# Mutating an antibody Fv against a hibiscus histone acetyltransferase

The starting design is an antibody Fv with no reliably predicted position on its target, a histone acetyltransferase from Hibiscus trionum (possibly a single domain of it).

Starting design: VH: QVQLQQSGAELVKPGASVKISCKASGYTFTDYYMNWVKQRPGKGLEWIGQIDPEDGDTNYNGKFKGKATLTADKSSSTAYMQFSSLTSEDSAVYFCAREKDFISSALAYWGQGTTLTVSS VL: DIQMTQTTSSLSASLGDRVSISCRASQDLYKAVNWYQQKPDGTVKLLIHYSDILHSGVPSRFSGSGFGTDYSLTITNLEQEDIATYFCQQDRIFPATFGAGTKLEIK

Target: MMKKLSKVLEVLLHSARCRSRCSDPHCHLMKKLFSHSKACTVRSSGGCRHCKKAWLILIMHARNCKESDCVVPRCRDLKQHAKSLAQKPAVV

This is the structural model for those sequences.
């Protein structure tokens, strides 16, 4: 359920590069979301709504990201995983 | 400016059905979940559920599953909540409320509330 | 369901005072807590989300804090307009659940 996808992905990229205290409230919110997902023990598999949202945002970013050196958390791992699946021949 | 305008107070008998409306303005109706909250004196606030007006997808509090039905009409920018088989325990003030934004699910915008009285 | 407990049902304070309203969860929320104000006329407003982020337009005399299961709302320099009932809410896991509320009166 990803509404305003382009705006959300812009905020994700900004927040991943932003190292100082930022006055942009969307940047602050995005950092809080990922800080939560890093610490949360329930995670999306246990029904945590915040972890589900963070994971979905990361997946949607990684699907279209072409940067090999992307600074977005987990982006390199997600692209490598997607690449491995695409290269694996179908067994049929 | 975001505004949520709810339908007026309802006085109904036990066993009846009622449909409460929440008309949204000042934003793109289909972009945000609409939530519903029940408030009874002494029982505090209870989250009933939410609906995505884009596709009608819903999440219900299990306590209200089968009791409340959430719908949305894109063309009129109006969300609805229907109750069936009303009892005195359904007497309450009911709010619609919209999430703050896509990142935060906090309920940032509230309707004025609709008082439902179920009386024999 | 996650239970949210506000043990103080009502609180009385003077103009200019500092008060804190407590909220305890039945399990860790990892800062997934929101605070709402309900005025006597029934109007509800969001004050704080993600435990400590001020909603736009809310006066800076409101602040939130907390970790794990223990969260609080702090109001400084109490004003007459702060007469209201204050609710905490968790939105980590469905169903979202609220505390029972703390009614603030100003003497």
């Amino acid at each position: 359920m990803m509404k305003k996808l382009s705006k959300v992905l812009e905020v994700l990229l900004h927040s991943a590069r932003c190292r100082s205290r930022c006055s942009d409230p969307h940047c602050h919110l995005m950092k809080k979301l990922f800080s939560h997902s890093k610490a949360c023990t329930v995670r999306s598999s246990g029904g945590c709504r915040h972890c589900k949202k963070a994971w979905l945002i990361l997946i949607m970013h990684a699907r279209n990201c072409k940067e090999s050196d992307c600074v977005v958390p987990r982006c390199r791992d997600l692209k490598q995983h997607a690449k491995s699946l695409a290269q694996k021949p179908a067994v049929v | 400016q975001v505004q949520l305008q709810q339908s007026g107070a309802e006085l109904v008998k036990p066993g009846a059905s009622v449909k409460i409306s929440c008309k949204a303005s000042g934003y793109t109706f289909t972009d945000y979940y609409m939530n519903w909250v029940k408030q009874r004196p002494g029982k505090g606030l209870e989250w009933i559920g939410q609906i995505d007006p884009e596709d009608g997808d819903t999440n219900y509090n299990g306590k209200f599953k089968g009791k409340a039905t959430l719908t949305a009409d894109k063309s009129s920018s109006t969300a609805y909540m229907q109750f069936s088989s009303l009892t005195s325990e359904d007497s309450a003030v009911y709010f619609c409320a919209r999430e703050k934004d896509f990142i935060s699910s906090a309920l940032a915008y509230w309707g004025q509330g609709t008082t439902l009285t179920v009386s024999s | 369901d996650i239970q949210m407990t506000q043990t103080t049902s009502s609180l009385s304070a003077s103009l200019g005072d500092r008060v804190s309203i407590s909220c305890r969860a039945s399990q860790d929320l990892y800062k997934a807590v929101n605070w709402y104000q309900q005025k006597p006329d029934g109007t509800v407003k969001l004050l704080i989300h993600y435990s400590d982020i001020l909603h736009s337009g809310v006066p800076s005399r409101f602040s939130g804090s907390g970790f794990g299961t223990d969260y609080s709302l702090t109001i400084t320099n109490l004003e007459q307009e702060d007469i209201a009932t204050y609710f905490c809410q968790q939105d980590r896991i469905f169903p979202a659940t609220f505390g029972a509320g703390t009614k603030l009166e100003i003497k």

All structures and binding effects here are computed predictions, not laboratory measurements. Residues are numbered sequentially along each chain.

## Heavy-chain Asp31 to Gln

Without a dependable pose, heavy-chain Asp31 has no assignable contacts. What does removing its charge do?

Result: The variant is a poorer predicted binder. Its placement is also uncertain, so contacts cannot explain why.

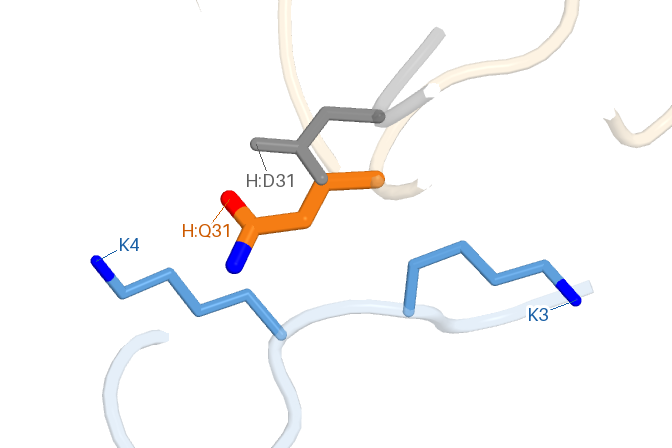
Heavy-chain Asp31 (gray) to Gln (orange), with target Lys3 and Lys4 (blue). These views use one predicted model apiece and draw its polar contacts as dashes; some don't hold up in repeat predictions, and the text doesn't count them.

## Light-chain Ala32 to Pro and Tyr50 to Ile

Neither residue has established partners. How do a rigid proline and a branched isoleucine fare?

Result: This is a poorer predicted binder than the start. The pose stays unresolved, and neither mutation can be singled out.

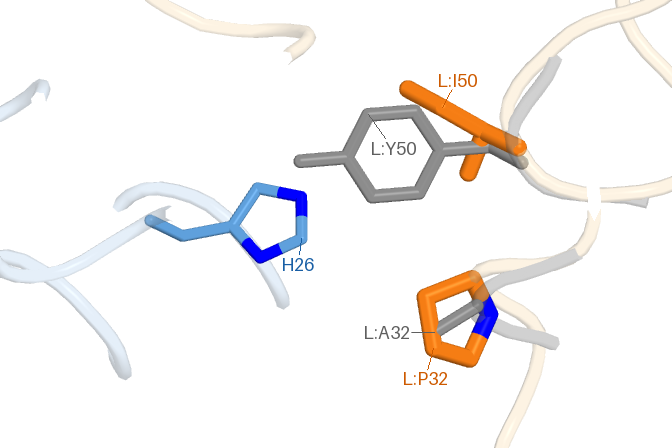
Light-chain Ala32 to Pro and Tyr50 to Ile, with target His26 and the old binder overlaid on the new pose.

## Heavy-chain Ile103 to Leu

This CDR-H3 isoleucine has no dependable contacts either. Does moving its branch point matter?

Result: A better predicted binder emerges and becomes the current lead. It has a defined pose, with the leucine against target His26, Leu29 and Met30. Leucine's shape probably suits this largely hydrophobic helical patch.

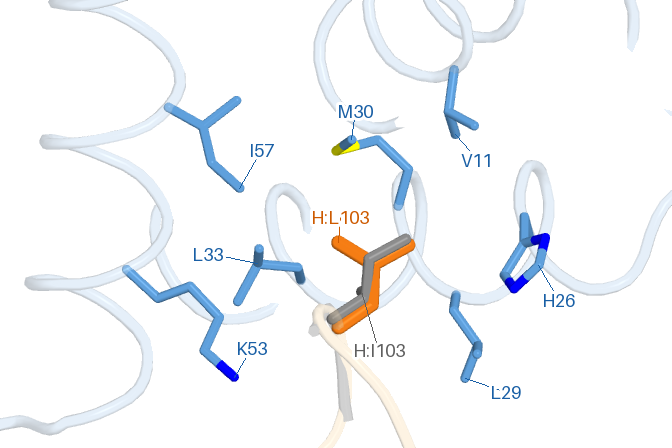
Heavy-chain Ile103 to Leu, with target residues including His26, Leu29 and Met30.

## Light-chain Tyr30 to Ile and Ala96 to Val

The tyrosine lies against target His36, Ala39 and Cys40, hydrogen-bonds to Thr41 and makes a backbone hydrogen bond to His36. The alanine grazes target Arg49. What follows from two branched replacements?

Result: The pair gives a better predicted binder and is carried forward. The bond to target Thr41 disappears, as does light-chain Asp91's backbone bond to target His50, while valine still only grazes target Arg49. These contacts do not explain the gain.

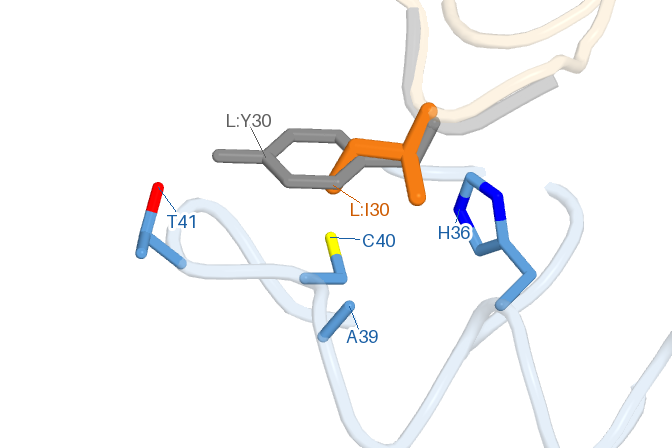
Light-chain Tyr30 to Ile, with target His36, Ala39, Cys40 and Thr41.

## Heavy-chain Tyr33 to Gln and light-chain Phe94 to His

The tyrosine rests on target Lys3, the phenylalanine on target Arg49. How do more polar residues compare?

Result: They make a poorer predicted binder. Histidine adds a hydrogen bond to target Arg49, but glutamine finds no stable partner, and heavy-chain Asp31 loses its salt bridge to target Lys4. Losses around the target's N-terminal lysines may outweigh the gains.

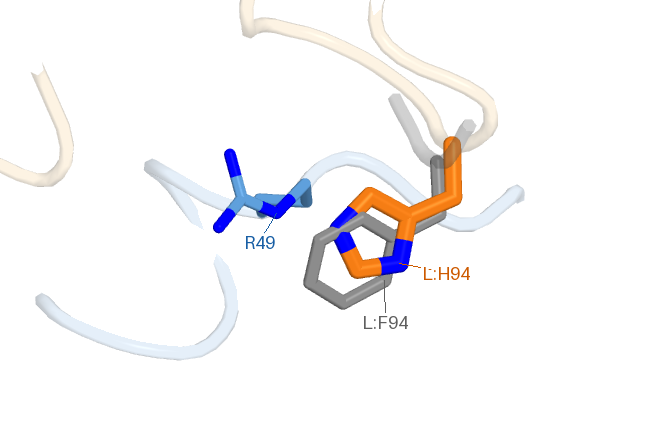
Light-chain Phe94 to His, with target Arg49.

## Light-chain Asp91 to Ser

The aspartate hydrogen-bonds to target His50 and has a backbone bond to target Arg49. What happens with a small, neutral residue?

Result: Serine yields a poorer predicted binder, despite keeping both bonds and adding another. The negative charge may matter near target Arg49, although heavy-chain Asp52 also loses its salt bridge to target Lys3.

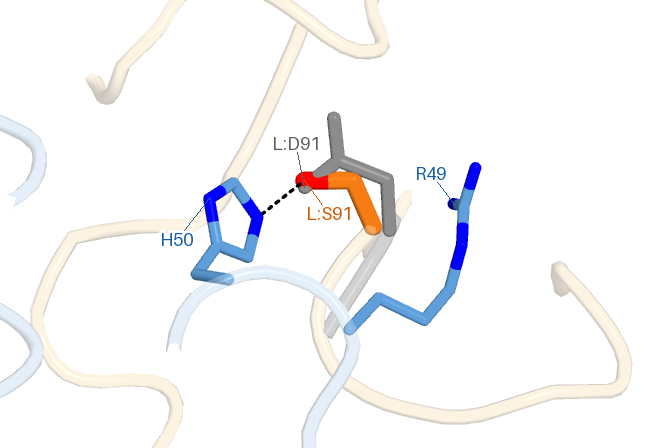
Light-chain Asp91 to Ser, with target Arg49 and His50.

## Heavy-chain Thr30 to Glu and light-chain Asp91 to Tyr

The threonine makes a backbone hydrogen bond to target Lys3, and the aspartate bonds to target Arg49 and His50. What do larger residues do?

Result: The variant is a far poorer predicted binder and cannot be placed reliably. Tyrosine might crowd the interface, but the mutations' effects cannot be separated.

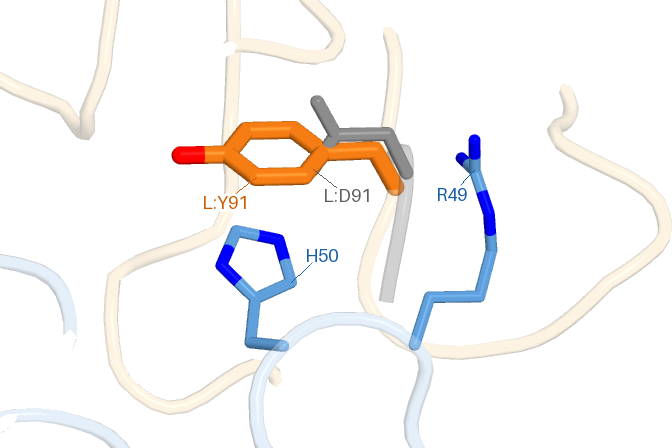
Light-chain Asp91 to Tyr, overlaid on the earlier design's pose, with target Arg49 and His50.

## Light-chain Arg92 to Met

The arginine touches target His36 and Val42, and its backbone pairs with that of target Arg49. How does an uncharged, flexible side chain fare?

Result: This better predicted binder becomes the current lead. Methionine keeps the backbone bond and nestles against target His36, Cys48 and His50, while light-chain Ile93 picks up target Val42. Shedding positive charge plausibly helps beside this basic surface.

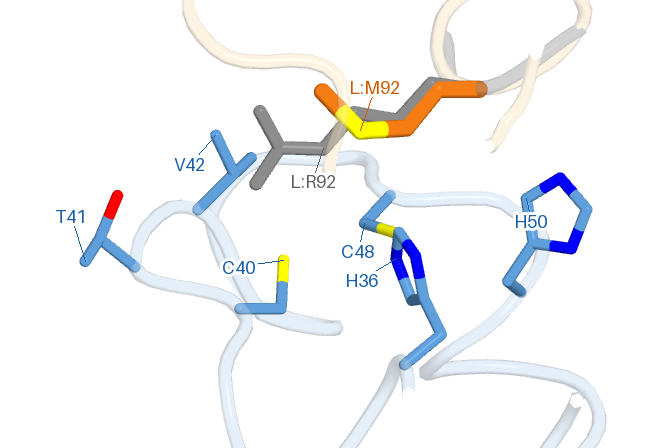
Light-chain Arg92 to Met, with target residues including His36, Val42, Cys48 and His50.

## Light-chain Asp91 to Lys

The aspartate still bonds to target Arg49 and His50. What does reversing its charge do?

Result: The reversal produces a poorer predicted binder. Lysine only brushes those residues, and heavy-chain Glu99 loses its salt bridge to target Arg49. Repulsion is plausible and fits the declines with serine and tyrosine, which also remove the acid.

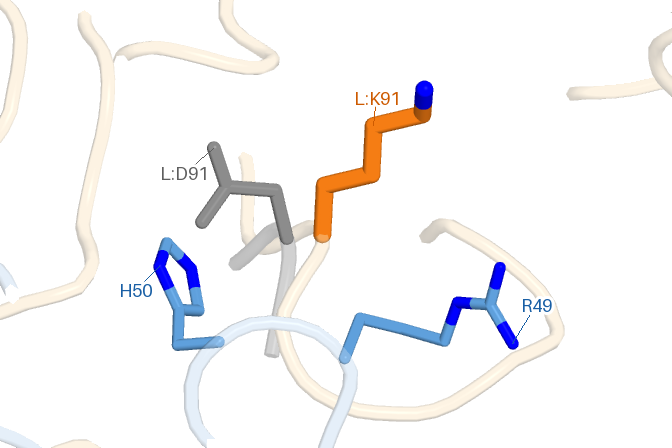
Light-chain Asp91 to Lys, with target Arg49 and His50.

## Light-chain Tyr50 to Glu

The tyrosine contacts target Leu29, Lys32 and His50, hydrogen-bonding to the last. What if an acid replaces the ring?

Result: Predicted binding is about the same, and the current lead stays. Glutamate gives up target Leu29 and His50 but gains a backbone bond to target Lys32, while heavy-chain Ser104 reaches target Leu29. These changes may cancel.

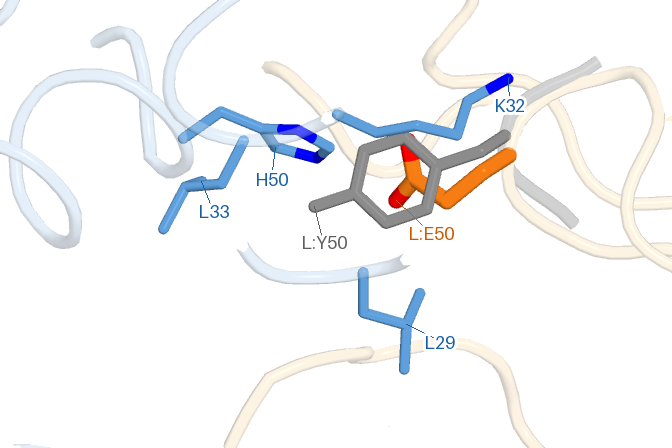
Light-chain Tyr50 to Glu, with target Leu29, Lys32, Leu33 and His50.

## Light-chain Ile30 to Tyr and Lys31 to Gln

The isoleucine sits against target His36, Ala39 and Cys40, while the lysine has no consistent partner. What comes of restoring tyrosine and neutralizing its neighbor?

Result: The variant is a better predicted binder and takes over as the current lead. Tyrosine regains its bond to target Thr41, light-chain Asp91 recovers its backbone bond to target His50, and glutamine skims target Lys32. Added bonds and reduced repulsion could both contribute, but neither mutation is tested alone.

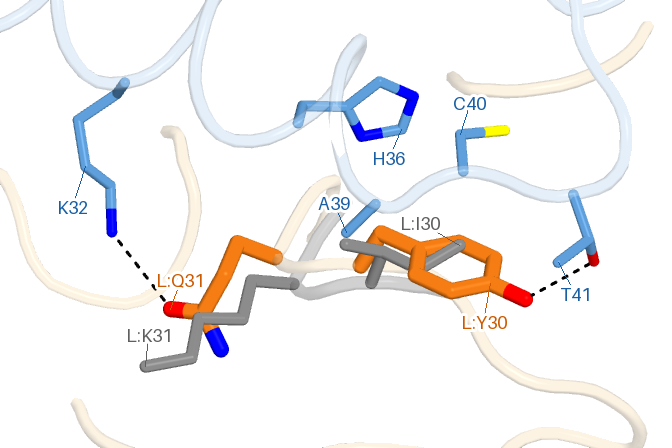
Light-chain Ile30 to Tyr and Lys31 to Gln, with target residues including Lys32, His36 and Thr41.

## Heavy-chain Leu103 to Glu and light-chain Tyr50 to Lys

The leucine covers target His26, Leu29 and Met30, and the tyrosine meets target Leu29, Lys32, Leu33 and His50. How do charges fare here?

Result: They give a far poorer predicted binder. Glutamate hydrogen-bonds to target His26 but leaves Met30, and lysine loses target Leu33 and His50. Burying charge against hydrophobic residues is a likely cost.

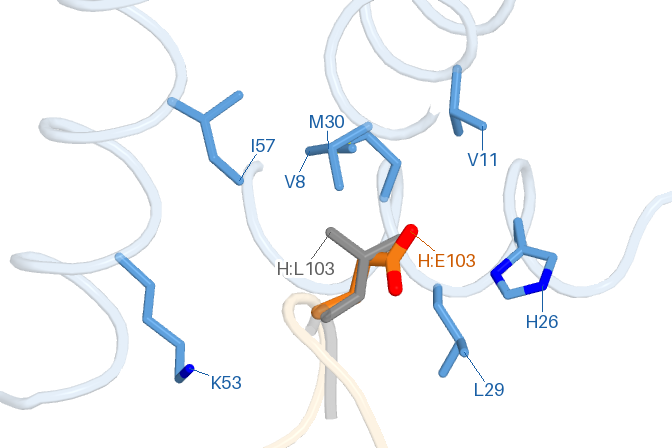
Heavy-chain Leu103 to Glu, with target residues including His26, Leu29 and Met30.

## Heavy-chain Thr30 to Gln and light-chain Tyr50 to Met

The threonine has its backbone bond to target Lys3, and the tyrosine spans target Leu29, Lys32, Leu33 and His50. What do flexible, neutral replacements change?

Result: Predicted binding is essentially unchanged, so neither is kept. Glutamine hardly reaches target Lys3, and methionine holds only target Lys32, suggesting that the lost contacts contribute little.

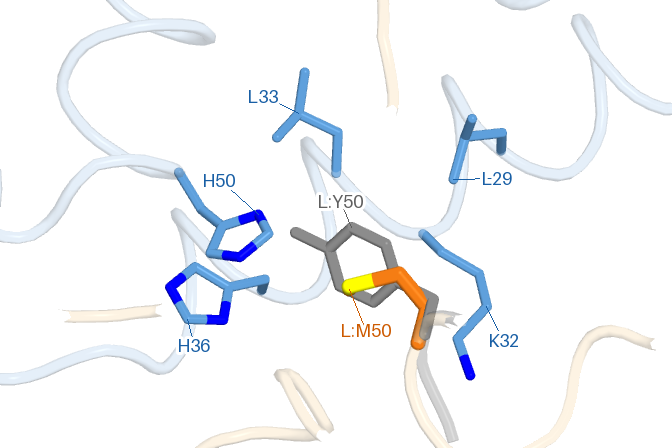
Light-chain Tyr50 to Met, with target residues including Leu29, Lys32 and His50.

## Heavy-chain Asp101 to Asn and light-chain Tyr30 to Arg

The aspartate lightly touches target His26 and Leu29, while the tyrosine lies along target His36, Ala39, Cys40 and Thr41. What does a more positive binder do?

Result: It is a poorer predicted binder. Asparagine's contacts remain faint, and arginine bonds to the backbone of target Ala39 but loses Cys40 and Thr41. Lost packing or repulsion from the basic target could be responsible.

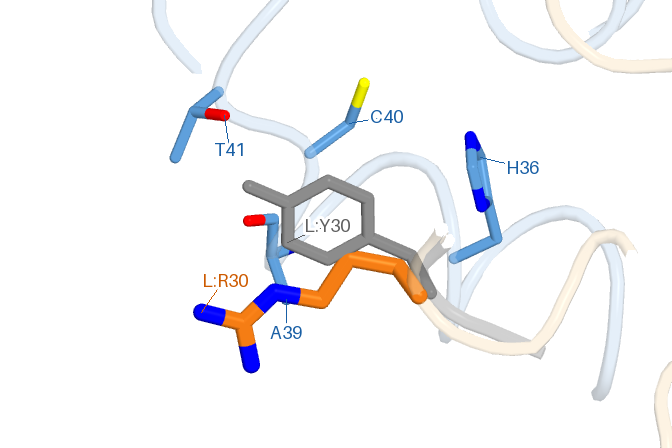
Light-chain Tyr30 to Arg, with target His36, Ala39, Cys40 and Thr41.

## Heavy-chain Phe102 to Val and light-chain Met92 to Trp

The phenylalanine leans on target Lys4 and Val8, with a backbone bond to Lys53. The methionine meets target His36, Cys48 and His50. What if one shrinks and the other grows?

Result: The outcome is a far poorer predicted binder with no trustworthy pose. Valine may leave a gap, or tryptophan may not fit.

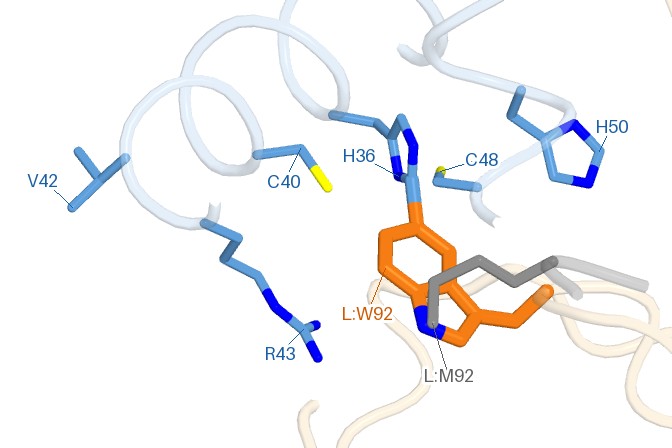
Light-chain Met92 to Trp, with target residues including His36, Cys48 and His50.

## Light-chain Asp91 to Thr

The aspartate now has backbone bonds to target Arg49 and His50, plus another hydrogen bond to the latter. How does threonine compare?

Result: Threonine makes a poorer predicted binder. It keeps those bonds except the backbone one to target His50. Every replacement tried here removes the negative charge, a plausible common cause.

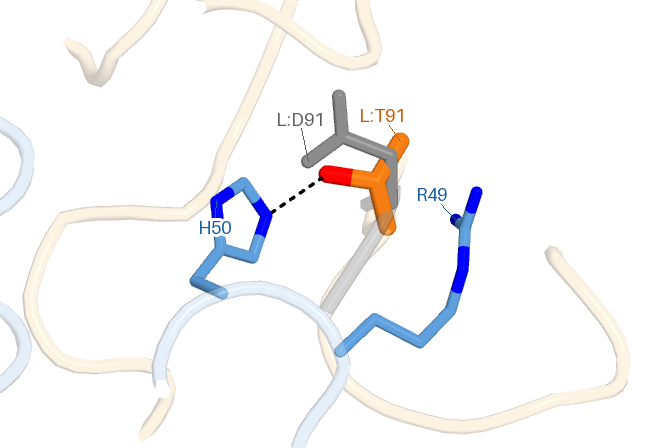
Light-chain Asp91 to Thr, with target Arg49 and His50.

## Heavy-chain Leu103 to Val and light-chain Asp52 to Tyr

The leucine contacts target His26, Leu29 and Met30, and the aspartate forms a salt bridge with target Lys32. What do a shorter side chain and a neutral ring bring?

Result: This variant is a far poorer predicted binder, and its placement becomes uncertain. Valine's shorter reach, removal of the salt bridge, or both may be the cause.

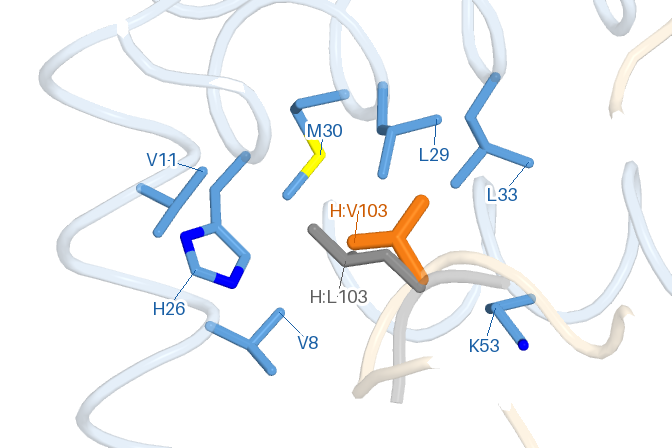
Heavy-chain Leu103 to Val, with target residues including His26, Leu29 and Met30.

## The final design and what the target favors

The best design carries heavy-chain Ile103 to Leu and light-chain Lys31 to Gln, Arg92 to Met and Ala96 to Val. It is a far better predicted binder than the start, with an interface modelled at moderate confidence.

Final design: VH: QVQLQQSGAELVKPGASVKISCKASGYTFTDYYMNWVKQRPGKGLEWIGQIDPEDGDTNYNGKFKGKATLTADKSSSTAYMQFSSLTSEDSAVYFCAREKDFLSSALAYWGQGTTLTVSS VL: DIQMTQTTSSLSASLGDRVSISCRASQDLYQAVNWYQQKPDGTVKLLIHYSDILHSGVPSRFSGSGFGTDYSLTITNLEQEDIATYFCQQDMIFPVTFGAGTKLEIK

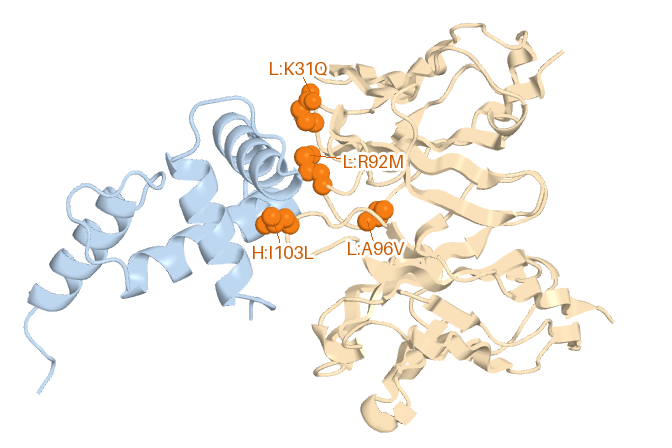
The final complex, with the target pale blue, the binder pale orange and side chains that differ from the start as orange spheres.

The predictions most clearly favor leucine at heavy-chain 103 against target His26, Leu29 and Met30, aspartate at light-chain 91 beside target Arg49 and His50, and a flexible, nonpolar methionine at light-chain 92. Paired mutations give weaker support to aromatics at heavy-chain 33 and 102, and to light-chain Tyr30 beside a neutral Gln31.

Acids meet the target's basic residues in the modelled complex: heavy-chain Asp31, Asp52 and Glu99 pair with target Lys4, Lys3 and Arg49 respectively, and light-chain Asp52 with target Lys32. Light-chain 50 is more permissive, tolerating glutamate or methionine.

The predictions disfavor replacing light-chain Asp91 or adding positive charge at the interface. They also caution against charged or beta-branched residues at heavy-chain 103 and bulky rings at light-chain 91 or 92, although most of that evidence comes from paired mutations.